# Side-chain replacements in a minibinder against a TonB C-terminal domain-containing protein

Our target was a TonB C-terminal domain-containing protein from Algoriphagus.

Target sequence: MNTAFDGKQVAQLIYEGNGNYSVIRNGENSPQQLEKNNFTPQLNASKEEWGKFFNRNFKVNGMRIKEDSQYALIAVLIDENGNRKEIEVANPHQVEDYFEQKALELILKWGDNYLPALDPFGNPIEKWLYIPLQFIR

Starting minibinder: MSREAEEALRRLTERVMAAVRARLSERYEIEGIGGSYMPDLHPELALIVIKVRNADGRRATVHFAIGADDDAEEVVEKIVRRVRRRMAQ

The two are predicted to dock like this:
Amino acid sequence: MNTAFDGKQVAQLIYEGNGNYSVIRNGENSPQQLEKNNFTPQLNASKEEWGKFFNRNFKVNGMRIKEDSQYALIAVLIDENGNRKEIEVANPHQVEDYFEQKALELILKWGDNYLPALDPFGNPIEKWLYIPLQFIR
Amino acid sequence: MSREAEEALRRLTERVMAAVRARLSERYEIEGIGGSYMPDLHPELALIVIKVRNADGRRATVHFAIGADDDAEEVVEKIVRRVRRRMAQ
């Protein structure tokens, strides 16, 4: 899908499959491969670092959960500086109140340590990040 | 997820979005409403995002994830109620 010309800067995105994109920017002759997840904000942590934080801080008393499993989808608005500006539970009708509270507490405790999303020109932009949290008995 | 469940989820999402638009447009300007299937996050959920603005210029973004087995009318009512609550605060 090509970006319409607006008189300033244009980019063409080429979908390569499996969620991968290439970009041709104004004045370039060939596509450049985009890094994975360039268009989505990220937790500023390796998978290992996130796992340690999660295990240390996600304190859920399973006796207070009624169902055999719980899934909370937390939406966070990440600004162009990597700071969290807003937070919301995206599936509140599917989440017990106790689990919702614990999920929100965890994400709030993570603080403002995110990588912002980028536009096709590499500029940081404000965008929502979605963080799944699960409990299984 | 089966092809049948995926199709049911898509139809449910479209039905919910249309009903939410109808219910909210009487009191709010709808700046955007969209739904997307998000298999990388959860294989059985679609995410509905609603952006609204009231007469005073107050804005809200509301997210609501749904599954193929959710009841459309119940979800629509919950979404509308959540939007109204956000705009009343």

Every structure and outcome here came from computational prediction, and none was measured in an experiment.

## Val62Phe and Ala65Phe

We began with Val62Phe and Ala65Phe in the binder's third strand, and this design came out far behind the start in the prediction. Val62 had only grazed the target's Glu88, but Ala65 had lain against target Asn91, its backbone hydrogen-bonded to Ala90 and His93. With both rings present, no reliable complex emerged. Backbone pairing requires a close approach, so crowding was a plausible cause, though neither replacement was tested alone.

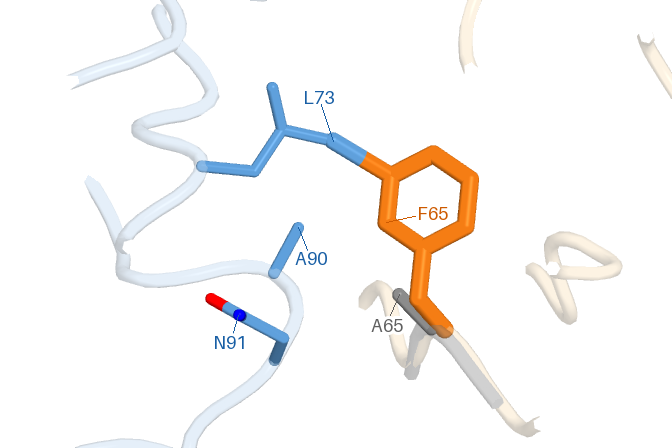
Ala65Phe, with the old side chain in gray, the new one in orange, and target Leu73, Ala90 and Asn91 in blue. Each close-up shows one of several predicted models, with close polar atoms joined by dashes; a bond that most other predictions lack is treated as absent in the text.

## Val62Thr and Arg82Glu

Next came Val62Thr with Arg82Glu, and predicted affinity was lower than at the start. From the binder's second helix, Arg82 had formed a salt bridge with target Glu88, hydrogen-bonded to the backbone of Val89 and rested against Pro92. The new design could not be placed with confidence. A glutamate facing Glu88 would be expected to repel it, although the polar threonine may also have contributed.

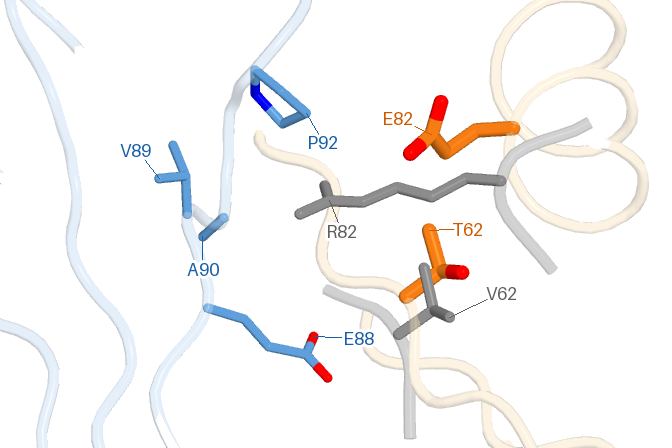
Arg82Glu and Val62Thr beside target Glu88, Val89, Ala90 and Pro92.

## His42Asn

His42Asn, in a binder loop, was predicted to diminish binding. The histidine had leaned against the target's Tyr71, while the asparagine design had no dependable bound arrangement. Asparagine can mimic some of histidine's hydrogen bonding, so the result suggested that the ring itself was useful beside the tyrosine.

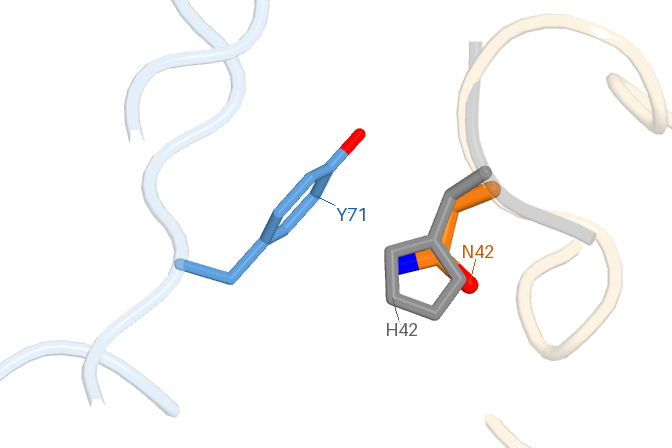
His42Asn next to target Tyr71.

## Leu41Ile

In the same loop, Leu41Ile gave a predicted loss, leaving the start as the current lead. Leu41 had made a backbone hydrogen bond to target Tyr71 and nestled against Tyr130 and Pro132. The new complex was too uncertain to read. Isoleucine is just as large and oily as leucine but branches closer to the backbone, so shape was the likely difficulty.

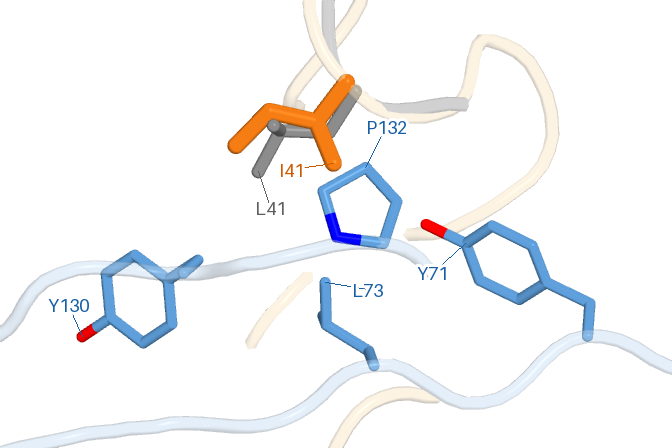
Leu41Ile among target Tyr71, Leu73, Tyr130 and Pro132.

## Asp70Glu and Arg82Lys

Asp70Glu with Arg82Lys produced a large predicted gain, and both were carried forward in what became the current lead. In its binder loop, Glu70 kept the aspartate's hydrogen bonds to target His93 and Gln94. Lys82 preserved the salt bridge to target Glu88 and the bond to Val89's backbone, and now also packed against Glu88. Target Pro92 lost its contact with binder positions 82 and 64.

Notice that both charges stayed the same. The longer acid or the slimmer base may have fitted its partners more comfortably, but we could not divide the credit between them.

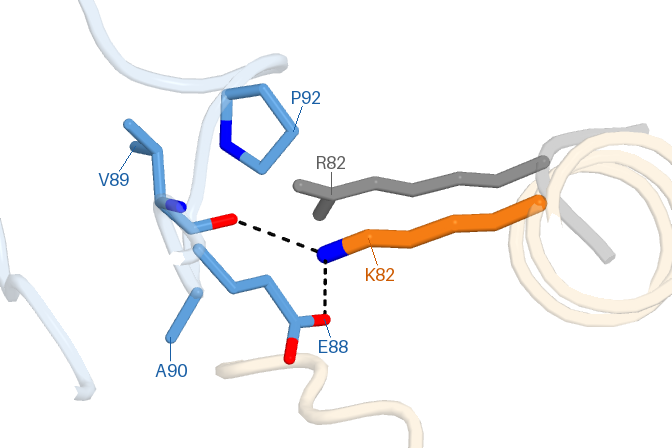
Arg82Lys with target Glu88, Val89, Ala90 and Pro92.

## Leu41Ile alongside Glu70 and Lys82

Leu41Ile was then made in the current lead, and it fell behind in the prediction. This time we could see what changed. Leucine had touched target Leu73, Tyr130 and Pro132, and of these isoleucine reached only Pro132, although the backbone bond to Tyr71 survived. That supported the idea that leucine's shape covered this hydrophobic patch better.

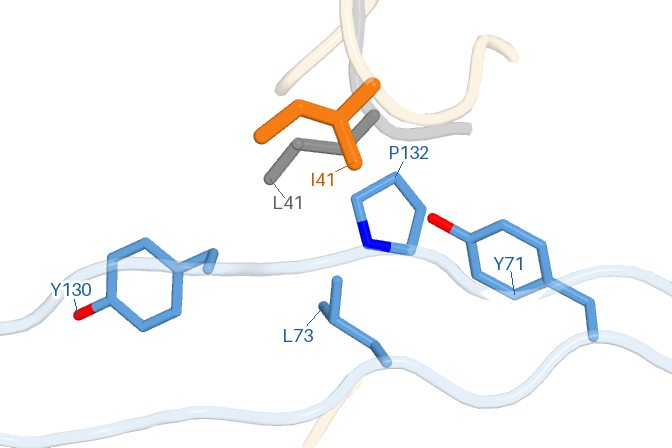
Leu41Ile facing target Tyr71, Leu73, Tyr130 and Pro132.

## Val62Leu

With Val62Leu, predicted affinity was lower than for the current lead. Valine and leucine both merely brushed the target's Glu88, so the contacts did not explain the result. One possibility was that valine, which generally favors strands, better supported the binder's own fold.

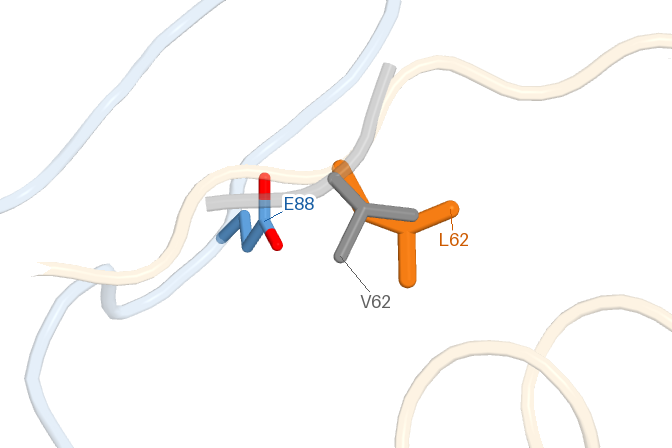
Val62Leu near target Glu88.

## Phe64His and Lys82Gln

The combination of Phe64His and Lys82Gln was predicted to diminish binding sharply. Phe64, on the binder's third strand, had rested on target His93, while Lys82 had paired with target Glu88. No trustworthy placement was found for this design. Neutral glutamine cannot form a salt bridge, and histidine is smaller and more polar than phenylalanine, so either replacement could have been costly.

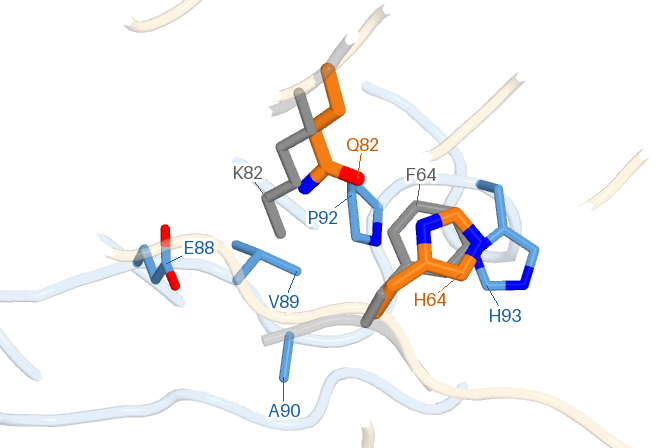
Lys82Gln and Phe64His with target Glu88, Val89, Ala90, Pro92 and His93.

## Lys78Val

Lys78Val, in the binder's second helix, brought a large predicted loss. Lysine had lain against the target's His93, whereas valine made no lasting contact with the target. Remember that lysine offers a long hydrocarbon stem as well as a charge. Valine probably lacked the reach, and it is also less at home in a helix.

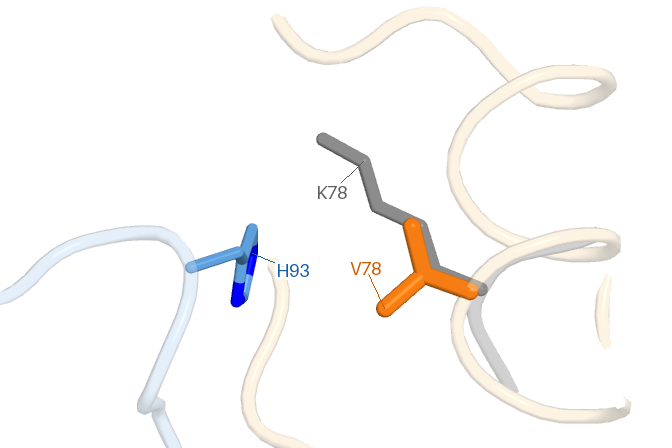
Lys78Val beside target His93.

## His63Phe

The His63Phe design trailed the current lead by a wide margin in the prediction. From the binder's third strand, His63 had fitted among target Ala75, Glu88, Ala90, Trp128 and Tyr130. It had hydrogen-bonded to Glu88 and Tyr130, with a backbone bond to Glu88 as well. Phenylalanine left the binding arrangement unresolved. Its larger ring has no nitrogens for hydrogen bonding, which probably made it a poor match for this partly polar pocket.

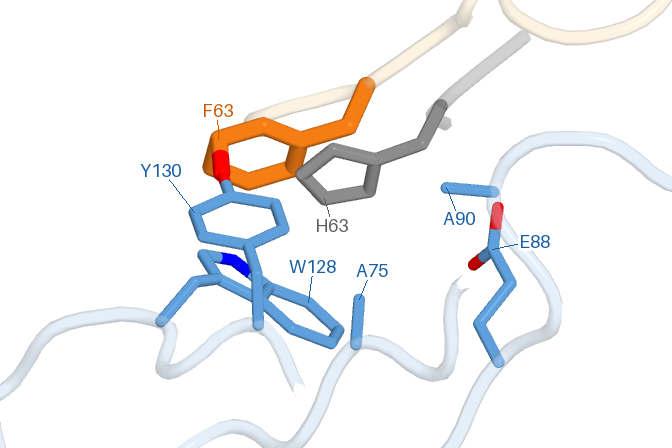
His63Phe amid target Ala75, Glu88, Ala90, Trp128 and Tyr130.

## Leu47Glu and Glu70Lys

When Leu47Glu was paired with Glu70Lys, predicted affinity was far lower. Leu47, on the binder's second strand, had packed against target Tyr130, and Glu70 had bonded to target His93 and Gln94. No convincing complex remained to inspect. One replacement put a charge at a hydrophobic contact and the other turned a hydrogen-bond acceptor into a positively charged donor, so either or both could have been responsible.

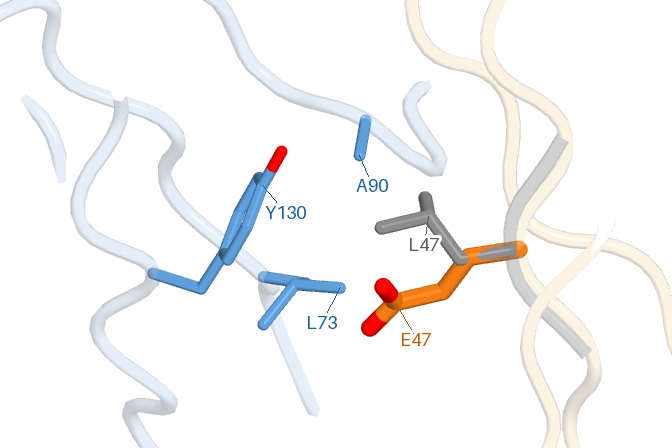
Leu47Glu, overlaid on the earlier design's pose, with target Leu73, Ala90 and Tyr130.

## His42Val

His42Val came out far behind in the prediction. Valine still touched target Tyr71 and added Pro132, while binder Ala65 picked up a contact with target Asn91. But consider the neighbors: binder Leu41 lost its backbone hydrogen bond to Tyr71, and binder Leu45 no longer lay against that residue. Histidine may have held the whole loop in a shape that suited the tyrosine, a role that would also fit the earlier asparagine result.

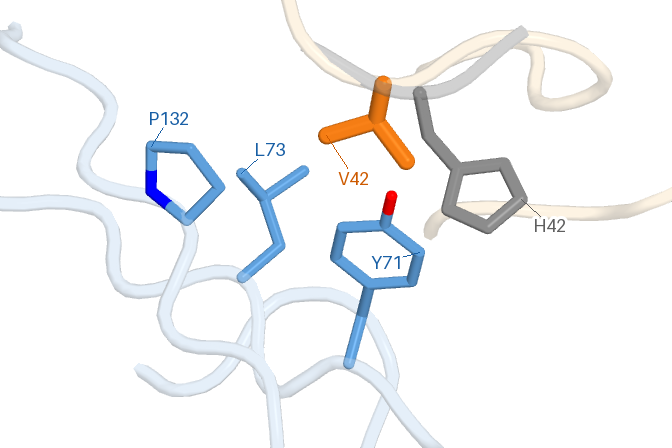
His42Val with target Tyr71, Leu73 and Pro132.

## Phe64Val and Lys78Gln

Phe64Val with Lys78Gln led to a steep predicted loss. Val64 gave up the contact with target His93 and only skimmed Ala90. Gln78 stayed against His93 and added a hydrogen bond to it, and binder Ala65 gained a backbone bond to target Gln94. The extra bonds apparently did not make up for losing the aromatic ring, the lysine, or both.

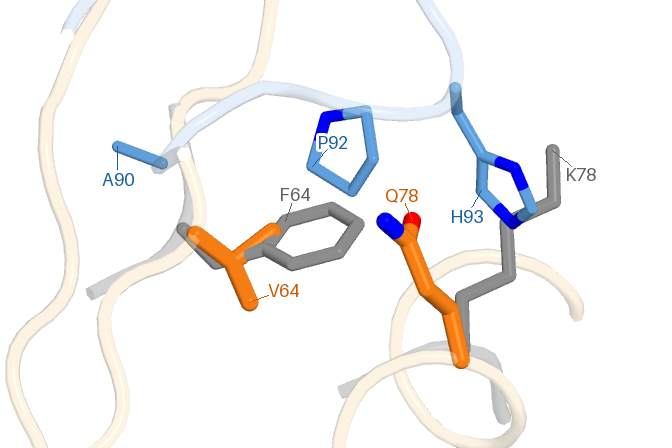
Lys78Gln and Phe64Val near target Ala90, Pro92 and His93.

## Tyr37Leu

Tyr37Leu, on the binder's first strand, was predicted to boost binding, and it joined Glu70 and Lys82 in the current lead. Neither tyrosine nor leucine made a persistent contact with the target, so the interface offered no direct explanation. Leucine might have helped to settle the strand or the loop just after it, but that remained a guess.

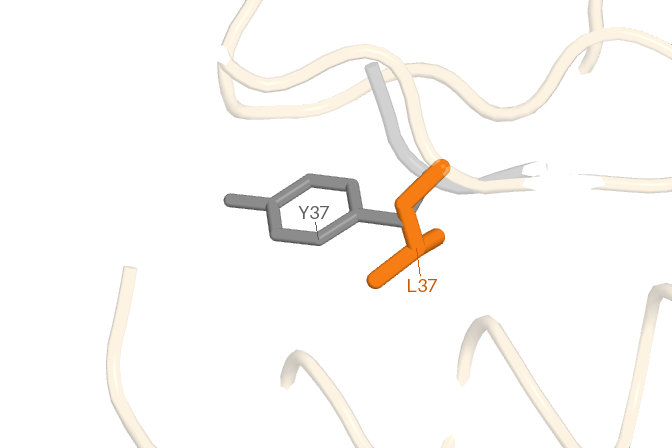
Tyr37Leu, with no target residue near enough to be drawn.

## Leu41Ile and Phe64Met

Adding Leu41Ile and Phe64Met to the current lead made predicted affinity much lower. Ile41 held on to target Pro132 but lost Tyr130 and the backbone bond to Tyr71. Met64 kept the contact with target His93, and binder Ala65 gained a backbone bond to target Gln94. The thinner contacts at position 41 echoed what we had seen with isoleucine before, though this design alone could not separate the replacements.

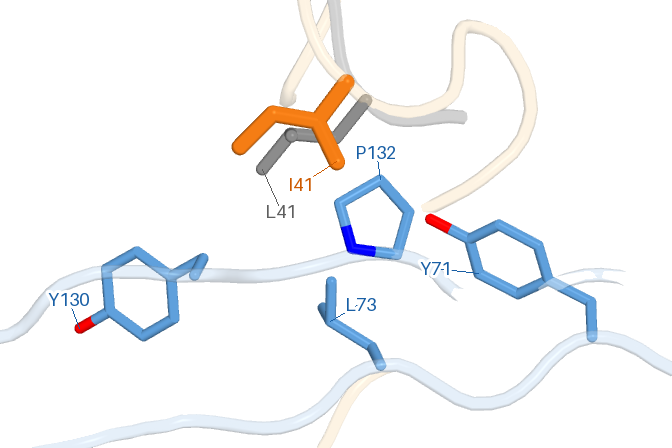
Leu41Ile shown with target Tyr71, Leu73, Tyr130 and Pro132.

## Phe64Met

On its own, Phe64Met came out behind the current lead in the prediction. Methionine lay against target His93, as phenylalanine had, and binder Ala65 again added its backbone bond to target Gln94. A flat, rigid ring may have suited the histidine better than a flexible chain did. The loss was smaller than for the preceding pair, suggesting that Leu41Ile had added to the cost there.

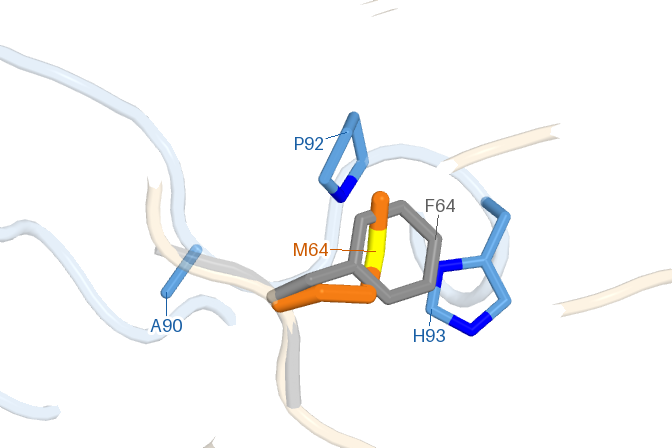
Phe64Met beside target Ala90, Pro92 and His93.

## The final design and what the predictions favored

The best design overall carried Tyr37Leu, Asp70Glu and Arg82Lys. It came out far ahead of the start in the prediction, with a confidently modelled interface.

Final sequence: MSREAEEALRRLTERVMAAVRARLSERYEIEGIGGSLMPDLHPELALIVIKVRNADGRRATVHFAIGADEDAEEVVEKIVRKVRRRMAQ

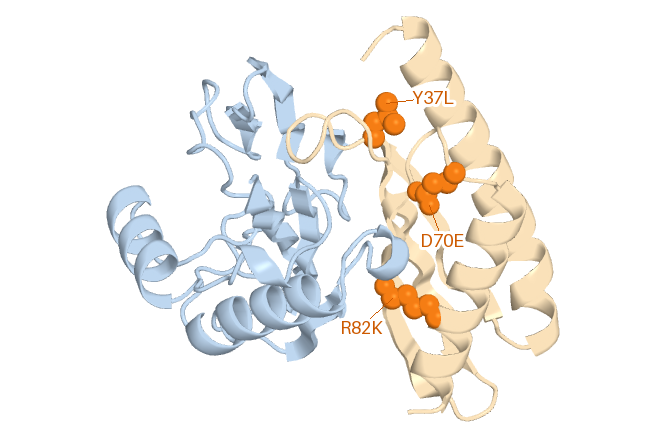
The whole final complex, with the target in pale blue, the binder in pale orange, and the Tyr37Leu, Asp70Glu and Arg82Lys side chains as orange spheres.

So what did this target want from a binder? On the binder's third strand, the predictions favored histidine at 63, able both to pack and to hydrogen-bond with target Glu88 and Tyr130, and phenylalanine at 64, against target His93. Valine remained the preferred residue at 62. A small Ala65 paired its backbone with target Ala90, though it was never varied alone.

Around the target's Tyr71, Tyr130 and Pro132, the predictions favored leucine at binder position 41 and histidine at 42. Binder Met38, Leu45, Leu47 and Thr61 supplied further packing, against target Leu73, Tyr71, Tyr130 and Trp128 respectively. Away from direct contact, leucine was preferred to tyrosine at binder position 37.

The favored polar arrangement set binder Lys82 and Arg86 opposite target Glu88, the long Lys78 against target His93, and Glu70 within bonding reach of target His93 and Gln94. The predictions argued against branching near the backbone at 41, shortening the side chain at 78, and replacing the rings at 42, 63 or 64. Designs that removed or reversed the charge at 82, or reversed it at 70, also fell behind, always with a second replacement present. Here, added hydrogen bonds did not guarantee a predicted gain when the existing shapes or charges were disturbed.